Tuning a nanobody against a polyketide cyclase/dehydrase

The surface this nanobody covers on its target, a polyketide cyclase/dehydrase, is built from helices, strands and loops, and it mixes oily side chains with acidic ones. Every structure and effect described here is computed, and none has been confirmed by experiment.

Target sequence: MPTESRHLTVSIERPADRVYAYVRDPAHLPEWAAGLAAGIRRERGEWVADSPMGRVLVRFVPVNEYGVLDHDVVLPDGTTTTNPVRVLADGADSEVVFTLRRQPGTTDEAFAADAEAITADLATLKRVLEAD

Starting nanobody: EVQLQASGGGLVQPGGSLRLSCAASGIIPSNYIMSWYRQAPGKQREVVATIYPSGGTKYQDSVEGRFTISRDMAKNTVYLQMNSLKPEDTAVYFCNAISVSTFGVEYWGQGTQVTVSS

Predicted starting complex, target first:
């Protein structure tokens, strides 16, 4: 059966190439992703964060011209979660889309709480990018 | 609403045992990173034991071999079996769940007091 998803968005008053360049760089994750606020570093060709999830790896898809910012989070036990993310041009501005997928057995309340957390991160991303 | 209900704390003599329970609602523990944390008076909260979705576990060095984290999927409950308790284990213990889909969004339960006293 298809996985239920919510597509969470934010409009950012900056060109899409600027938003893409910022988000594409994993070094910026602690500035807007609350779960990685403790920091991220490059080790042996991987981006590594010490987080409440443990020591995790963050892997973005290769640099591309299509605004694709999909990335994997790899847990210490090898479990891998993919976050689909897009930056869409909107004239001189941008829209960022984060696709949240419902984990099996998650209640509507828990799914909504996850959505609220991502929405807050997207709001932080907007604030950071628009402050420059 | 996600709720994590920690229970099973109490007063025990050194060398004794306790089993803590974390009853989960709103999530299925095998789909989350489930952990027990503890906080002693005047100290920072620290992770004690973690069980990952795979079933893999990780323990703080000071408790490895004495504590065991486990899940009972029929009861939607995570346990911490604590054996060979020491006065240093005295703390408030907290159950924690982390969503893997959102960069580790955390859910916390209320704490349960464990006191190890000679």
């Amino acid at each position: 059966m298809p996985t239920e998803s919510r597509h969470l968005t934010v409009s950012i008053e900056r060109p899409a190439d600027r938003v893409y360049a910022y988000v594409r760089d994993p070094a910026h994750l602690p500035e807007w992703a609350a779960g990685l606020a403790a920091g991220i570093r490059r080790e042996r060709g991987e981006w590594v964060a010490d987080s409440p999830m443990g020591r995790v790896l963050v892997r973005f898809v290769p640099v591309n011209e299509y605004g694709v910012l999909d990335h994997d989070v790899v847990l210490p036990d090898g479990t891998t979660t993919t976050n689909p993310v897009r930056v869409l041009a909107d004239g001189a501005d941008s829209e960022v889309v984060f696709t949240l997928r419902r984990q099996p057995g998650t209640t509507d309340e828990a799914f909504a709480a996850d959505a609220e957390a991502i929405t807050a991160d997207l709001a932080t991303l907007k604030r950071v990018l628009e402050a420059d | 609403e996600v709720q994590l209900q920690a229970s099973g704390g109490g007063l025990v003599q050194p060398g004794g045992s306790l089993r803590l329970s974390c009853a989960a609602s709103g999530i299925i523990p095998s789909n989350y990173i489930m952990s027990w944390y503890r906080q002693a008076p005047g100290k920072q909260r620290e992770v004690v034991a973690t069980i990952y979705p795979s079933g893999g576990t990780k323990y703080q060095d000071s408790v490895e071999g004495r504590f065991t984290i486990s899940r009972d999927m029929a009861k939607n409950t995570v346990y911490l079996q604590m054996n060979s308790l020491k006065p240093e284990d005295t703390a408030v213990y907290f159950c924690n769940a982390i969503s893997v889909s959102t960069f580790g969004v955390e859910y916390w339960g209320q704490g349960t007091q464990v006191t190890v006293s000679s």

Numbering runs sequentially along each chain, without an antibody scheme. At the start, the binder's CDR1 lies by the target's Pro104 to Thr107, CDR2 meets target Pro76 and Asp77, and CDR3 reaches between the strands and the helix bearing target Asp114. Each step mutates the running best and is compared with it.

1. Which way does affinity move with Y32N? Prediction: downward. Binder Tyr32, in CDR1, only grazes target Thr106, yet with asparagine there the complex cannot be placed with confidence. So light a contact does not explain the loss; the ring may support the binder's own loops. Tyr32 stays.

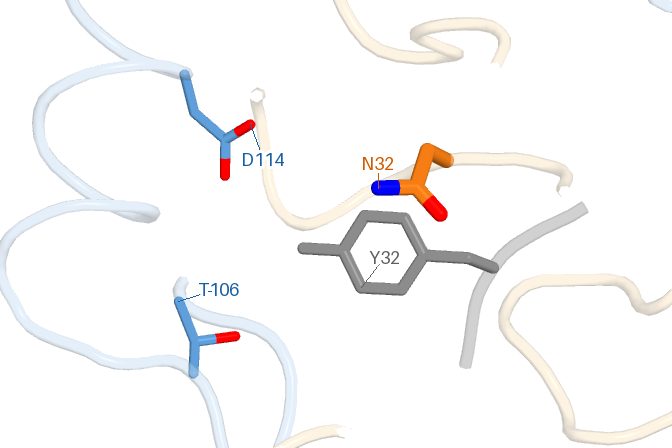
Y32N beside target Thr106 and Asp114, with the old side chain gray, the new one orange and target residues blue. Each close-up shows one of several predicted models, with close polar atoms joined by dashes; the text counts only contacts that most of the models share.

2. How does Y52K compare with the running best? Prediction: it probably underperforms by a wide margin. The CDR2 tyrosine rests against target Pro76 and Asp77, while the lysine variant has no reliable binding geometry. A positive charge near an aspartate looks attractive, but it apparently cannot replace a flat ring against proline. Tyr52 stays.

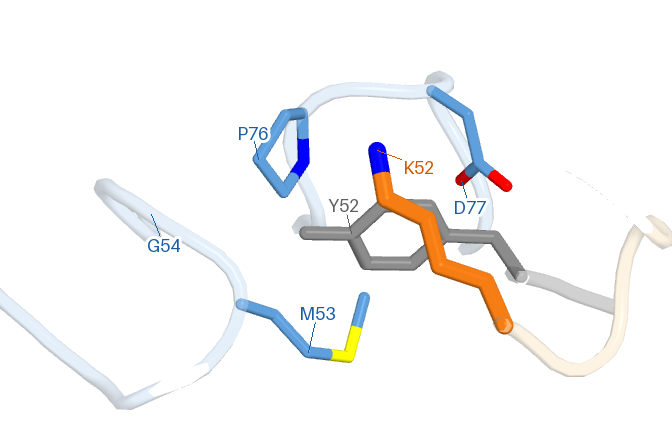
Y52K with target Met53, Gly54, Pro76 and Asp77.

3. Does S101G weaken binding? Prediction: no, it strengthens it. In CDR3, Ser101 brushes target residues including Phe98, Leu100 and Asp114; glycine skims just Met53 and Thr81. The neighboring binder Thr102 leaves target Asp114 and Ile118 to lean on Leu36 and form a backbone hydrogen bond with Gly35. Binder Glu1 also gains a backbone hydrogen bond to target Glu109. Glycine's flexibility plausibly lets the loop resettle. This becomes the running best.

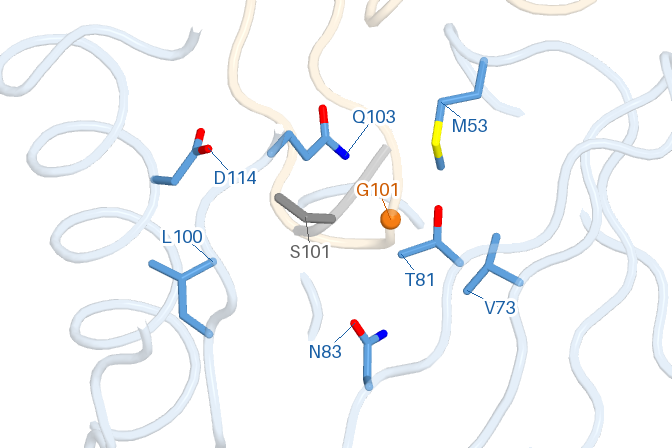
S101G with target Met53, Thr81, Leu100 and Asp114.

4. Do S54D, G101F, F103K and V105F make the binder stickier? Prediction: no, far less sticky. The variant's placement is uncertain. In CDR2, Ser54 hydrogen-bonds to target Asp77, which an aspartate could repel. In CDR3, lysine replaces a ring nestled against target Phe98, Leu100 and Ile118, and two lightly engaged positions become bulky. Any of these could contribute, and all are dropped.

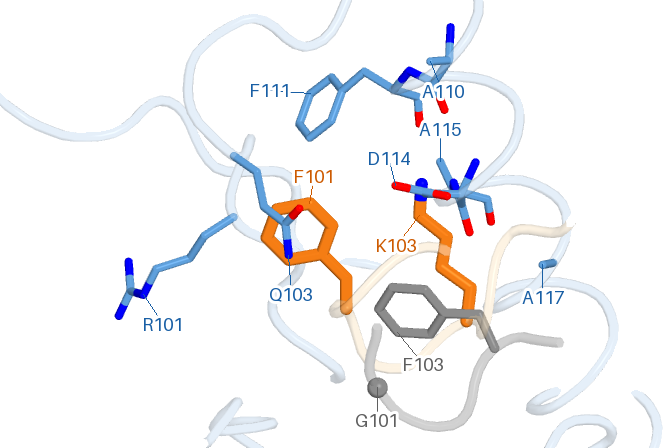
F103K and G101F laid onto the earlier design's pose, near target Arg101, Gln103 and Asp114.

5. Do I33K, P53S, I98V and G104H strengthen or weaken binding? Prediction: they weaken it greatly. No dependable pose emerges. Binder Ile33 (CDR1) and Pro53 (CDR2) both touch target Leu75, an oily partner that should suit lysine and serine poorly. In CDR3, Ile98 meets target Pro52, and Gly104 grazes Gly35. The blame cannot be divided, and none is kept.

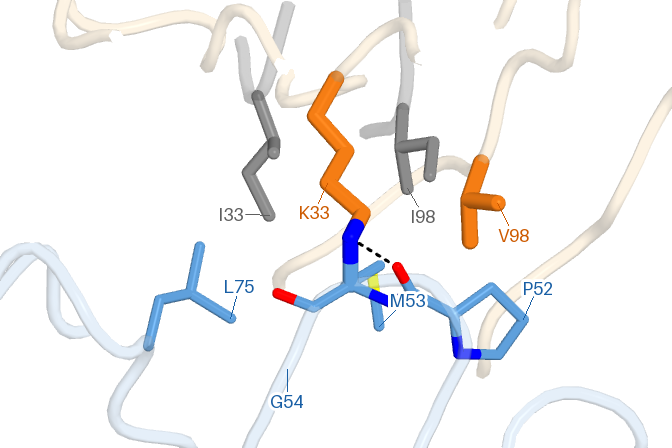
I33K and I98V with target Pro52, Met53, Gly54 and Leu75.

6. Is there a binding penalty from V105L? Prediction: yes, a large one. Val105 in CDR3 lightly meets target Ala113, Asp114 and Ala117, and leucine sits more firmly on Ala113. However, binder Thr102 loses its hold on target Gly35 and Leu36 and returns to Asp114 and Ile118. The cost may come from shifting this particular loop arrangement. Valine stays.

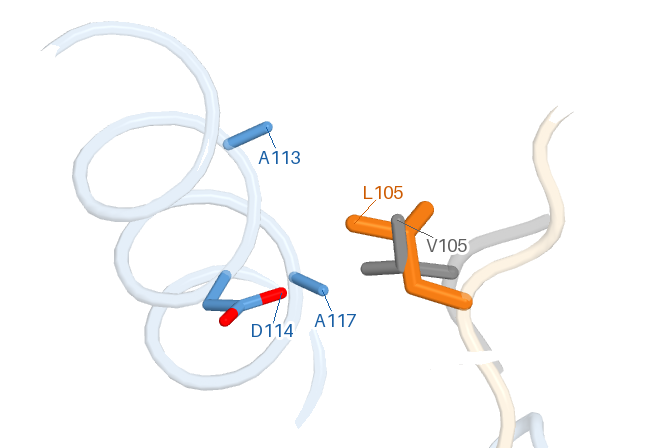
V105L with target Ala113, Asp114 and Ala117.

7. Where does affinity go with I98K, V100A, G101L and V105P? Prediction: downward. All four lie in CDR3. Lys98 trades target Pro52 for Met53, and Ala100 retains little of valine's grip on Leu75 and Thr81. Leu101 and Pro105 both press against target Asp114, while binder Phe103 loses Asp114 and Ile118, and the backbone bond to target Gly35 disappears. The new contacts seem not to repay the losses, and the set is dropped.

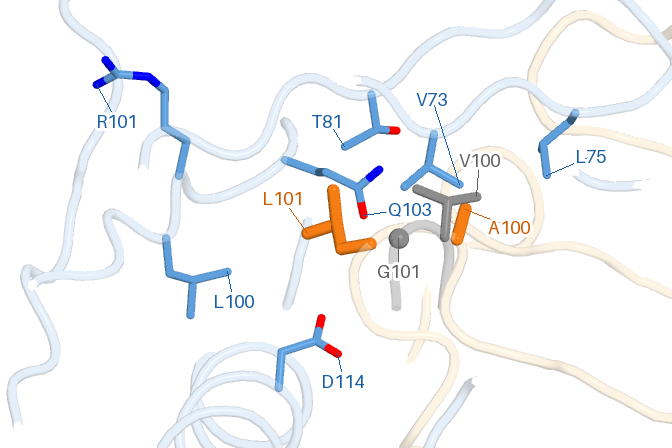
G101L and V100A with target Leu75, Thr81, Gln103 and Asp114.

8. How do G26K, Y52H, F103Y and E106V fare against the running best? Prediction: they probably underperform badly. Tyr103 enters a pocket lined by target Trp32, Ala33, Leu36 and Phe98 and hydrogen-bonds to His71. Lys26 (CDR1) adds contact with target Glu109, and Val106 (CDR3) with Pro52. But His52 gives up target Pro76, and binder Thr102 loses its Gly35 bond. These losses may outweigh the gains, though no mutation is isolated. None is kept.

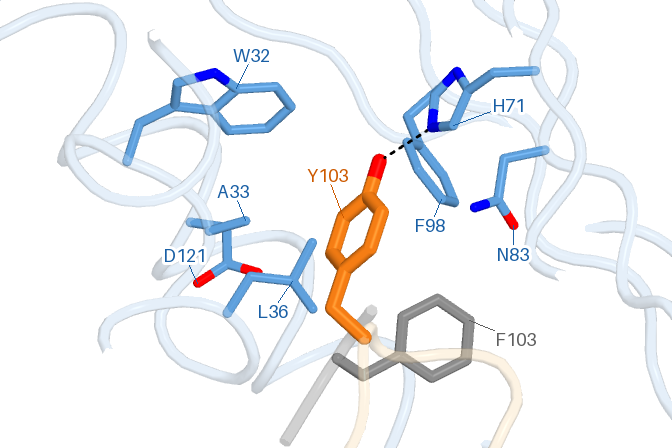
F103Y with target Trp32, Ala33, Leu36, His71 and Phe98.

9. Does P53N weaken binding? Prediction: yes, severely. Binder Pro53 lies against target Leu75 and Thr79, and with asparagine the pose becomes unreliable. Proline probably supplies both a nonpolar surface and a rigid turn for CDR2. It stays.

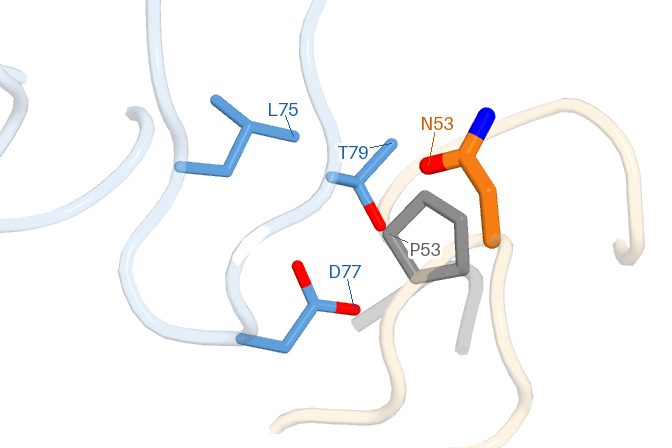
P53N with target Leu75, Asp77 and Thr79.

10. Is the binder stickier with G56S, T102G, F103Y and V105L? Prediction: yes, stickier. Tyr103 again fills the Trp32 pocket of the target and hydrogen-bonds to His71. Gly102 gives up threonine's hold on target Gly35 and Leu36, while binder Val100 gains a backbone bond to target Thr81. Leu105 covers target Ala113 and Ala117, and Ser56 in CDR2 brushes Asp77. F103Y and V105L both appeared in losing variants, so context matters; perhaps Gly102 lets the loop accommodate them. All four join the running best.

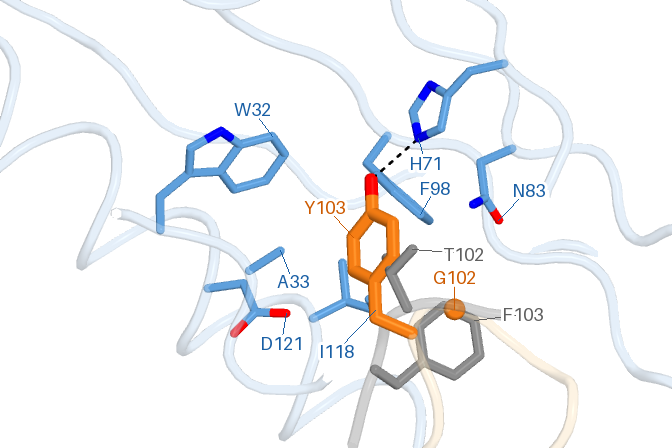
F103Y and T102G with target Trp32, His71, Asn83, Phe98 and Ile118.

11. Is binding stronger or weaker with G26Y, I28A, L105D and Y107G? Prediction: weaker. In CDR1, Tyr26 keeps the backbone bond to target Thr107 and adds Glu109 and Ala110, but Ala28 hardly reaches Gly105. In CDR3, Asp105 loses target Ala113 and brings negative charge to an acidic helix, and Gly107 loses tyrosine's light touch there. Lost surface and repulsion are both plausible causes. The set is dropped.

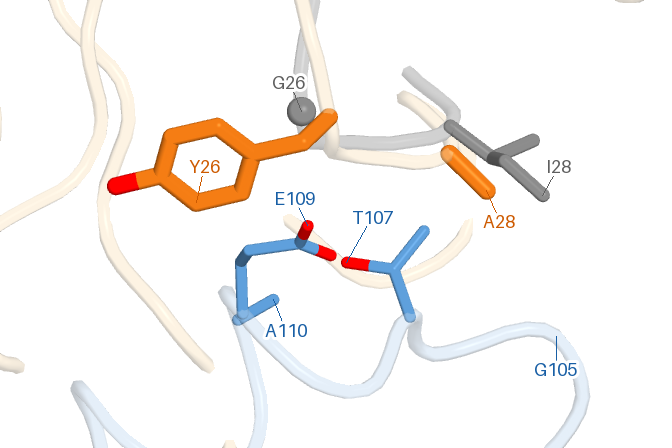
G26Y and I28A with target Gly105, Thr107, Glu109 and Ala110.

12. Do S54N, S56F, G102T and Y103W carry a penalty? Prediction: yes, a heavy one. Asn54 and Phe56 both engage target Asp77, and Thr102 leans on Asp114 and Ile118. Trp103 reaches target Leu29 and Val58 but loses Trp32, Phe98, Ile118 and the His71 hydrogen bond. The larger ring may fit the pocket poorly, although the restored threonine could also be responsible. None is kept.

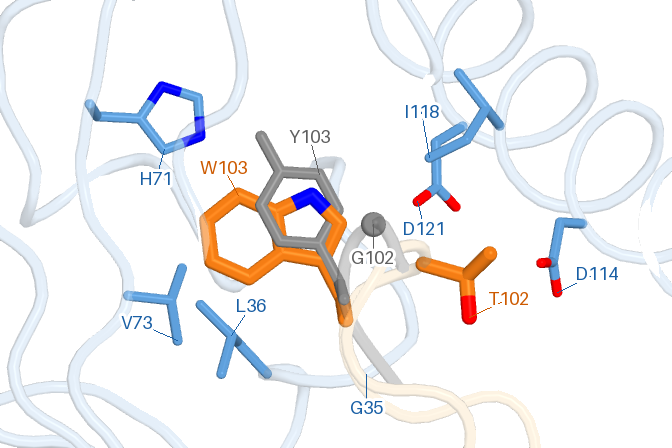
Y103W and G102T with target Leu36, His71, Val73, Asp114 and Ile118.

13. In which direction does G104V move affinity? Prediction: sharply downward. Gly104 in CDR3 merely skims target Met53, yet the valine variant cannot be positioned reliably. The loop probably needs either the empty space or a backbone bend that glycine permits. Gly104 stays.

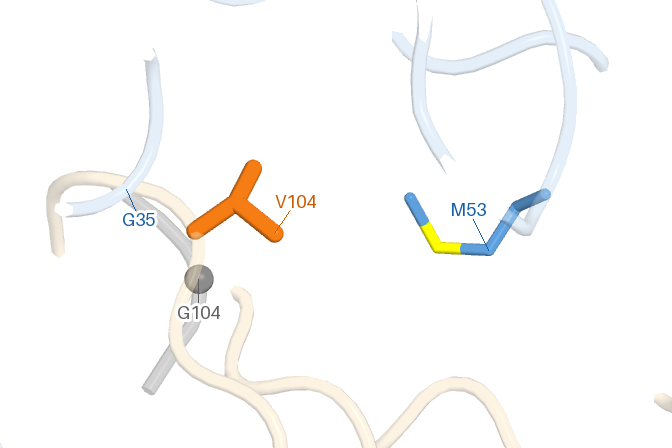
G104V with target Gly35 and Met53.

14. How do G104Y, L105F, E106Y and Y107F measure up? Prediction: they probably fall far below the running best. This aromatic stretch of CDR3 yields no trustworthy pose. It replaces Leu105, on target Ala113 and Ala117, and Glu106, on target Pro52, and removes the hydroxyl of Tyr107. Given step 13, losing Gly104 might be enough. All are dropped.

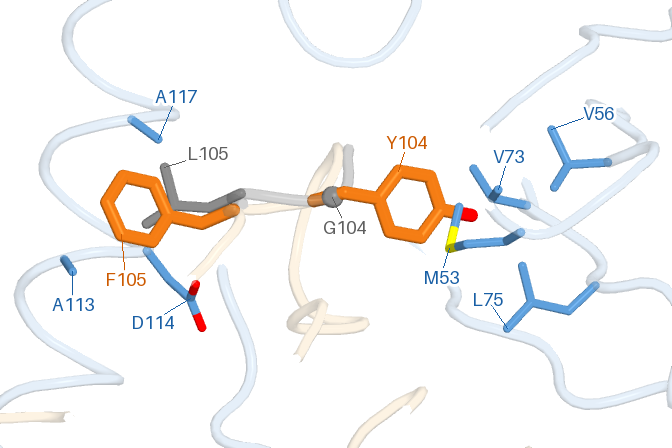
L105F and G104Y with target Met53, Val73, Ala113 and Ala117.

15. Do N31T, K58E, I98V and Y103F weaken binding? Prediction: no, it looks unaffected. Phe103 stays in the pocket without the hydrogen bond to target His71, suggesting that the ring matters more than its hydroxyl, though a new backbone bond from binder Gly102 to target Asn83 may compensate. Thr31 in CDR1 trades a hydrogen bond to target Pro104 for contact with Pro104 and Gly105. Val98 keeps isoleucine's partners, and Glu58 in CDR2 just reaches target Pro76. The running best stands.

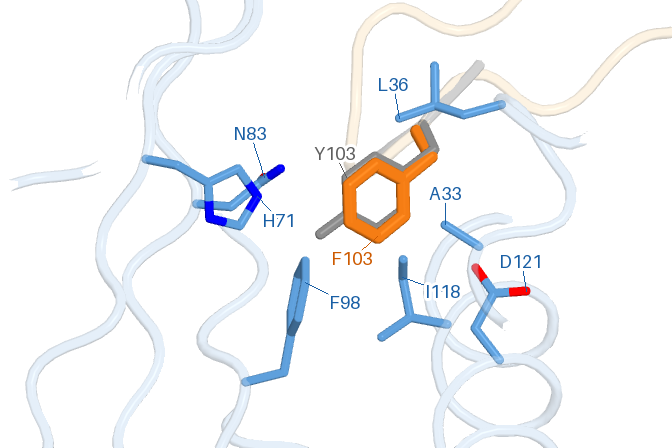
Y103F with target Ala33, Leu36, His71, Phe98 and Ile118.

16. Does G101H make the binder stickier? Prediction: no, about equally sticky. Where glycine makes only glancing contact, histidine hydrogen-bonds to target Asp114 and the backbones of Arg101 and Gln103, while binder Val100 loses target Gln103. There is evidently room here, but the cost of burying polar groups may cancel the new bonds. Gly101 stays.

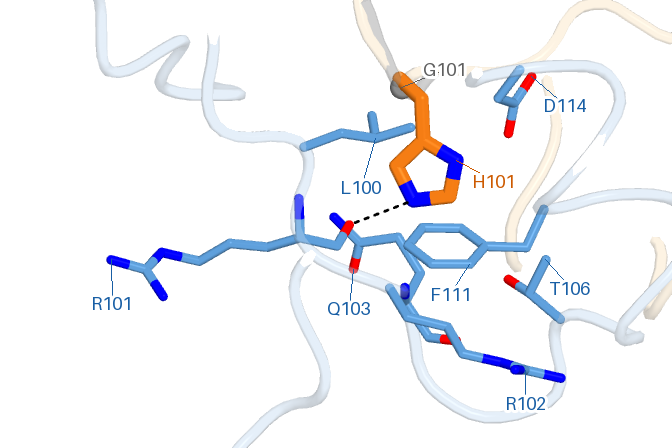
G101H with target Leu100, Arg101, Gln103, Thr106 and Asp114.

17. Does Y103S strengthen or weaken binding? Prediction: it weakens it. Serine hydrogen-bonds to target Asp114 and still touches Ile118, but abandons Trp32, Ala33, Leu36, His71, Val73 and Phe98. As a lone mutation, it argues that a polar contact cannot substitute for filling the pocket. Tyr103 stays.

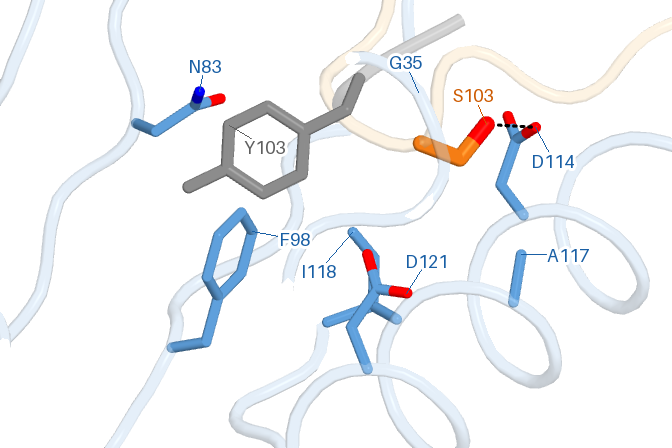
Y103S with target Phe98, Asp114, Ala117 and Ile118.

18. Is there any penalty from P29V, N31I, S56Y and I98V? Prediction: none; they are a bonus. Ile31 exchanges the hydrogen bond to target Pro104 for contact with Gly105 and Thr106, as binder Ile28 lets go of Gly105. Tyr56 spreads over target Pro76 and Asp77, where serine only brushed Asp77. Val98 keeps target Pro52 and Met53, and position 29 in CDR1 still has no steady contact. Better coverage of the target's loops is a plausible reason, but the credit is shared. All four are kept.

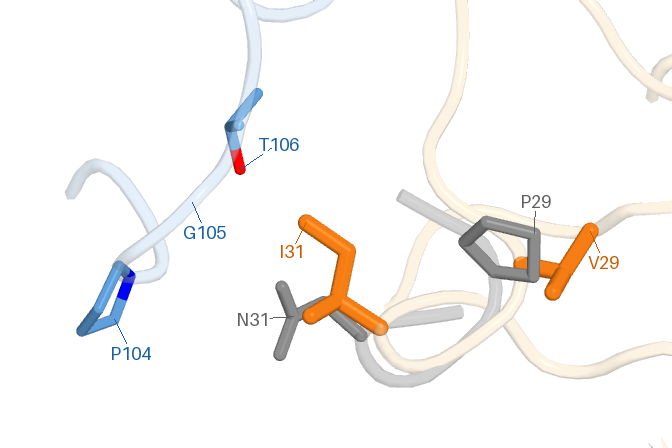
N31I and P29V with target Pro104, Gly105 and Thr106.

The design from step 18 is the overall best, with a confidently modelled interface and predicted binding far stronger than at the start. It carries P29V, N31I, G56Y, I98V, S101G, T102G, F103Y and V105L.

Final nanobody: EVQLQASGGGLVQPGGSLRLSCAASGIIVSIYIMSWYRQAPGKQREVVATIYPSGYTKYQDSVEGRFTISRDMAKNTVYLQMNSLKPEDTAVYFCNAVSVGGYGLEYWGQGTQVTVSS

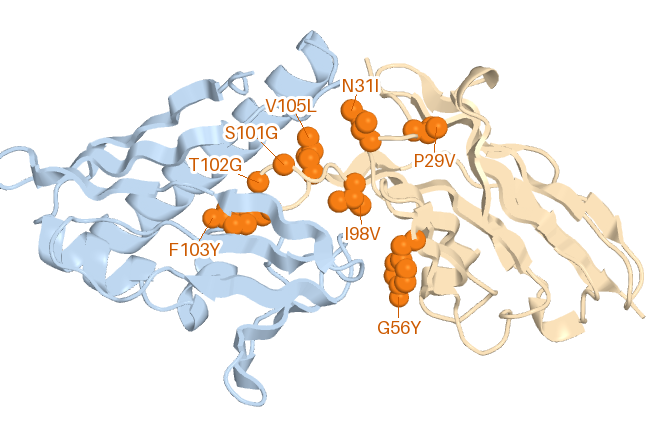
The whole final complex, target pale blue and binder pale orange, with side chains that differ from the start as orange spheres.

What does this target want? The predictions favor tyrosine, or probably phenylalanine, at binder position 103, filling the pocket formed by target Trp32, Leu36, His71, Phe98 and Ile118. Around it they favor a supple CDR3, with glycine at 104, glycine at 102 in the best combinations, and glycine or histidine at 101. Leu105 suits target Ala113, but is favored only together with other changes.

Around the pocket, the predictions favor binder Tyr52 and Tyr56 over target Pro76 and Asp77, with Pro53 retained in CDR2. The best design also uses binder Ser54 and Ser99 to hydrogen-bond to target Asp77 and Asp114, aliphatic residues at 33 and 98 against target Met53, and Ile31 against target Gly105 and Thr106.

The predictions disfavor serine at binder position 103, lysine at 52, asparagine at 32 or 53, and valine at 104. Tryptophan or lysine at 103 and aspartate at 54 or 105 are also suspect, though they appear only in groups. Throughout, added contacts alone are no guarantee of better predicted binding.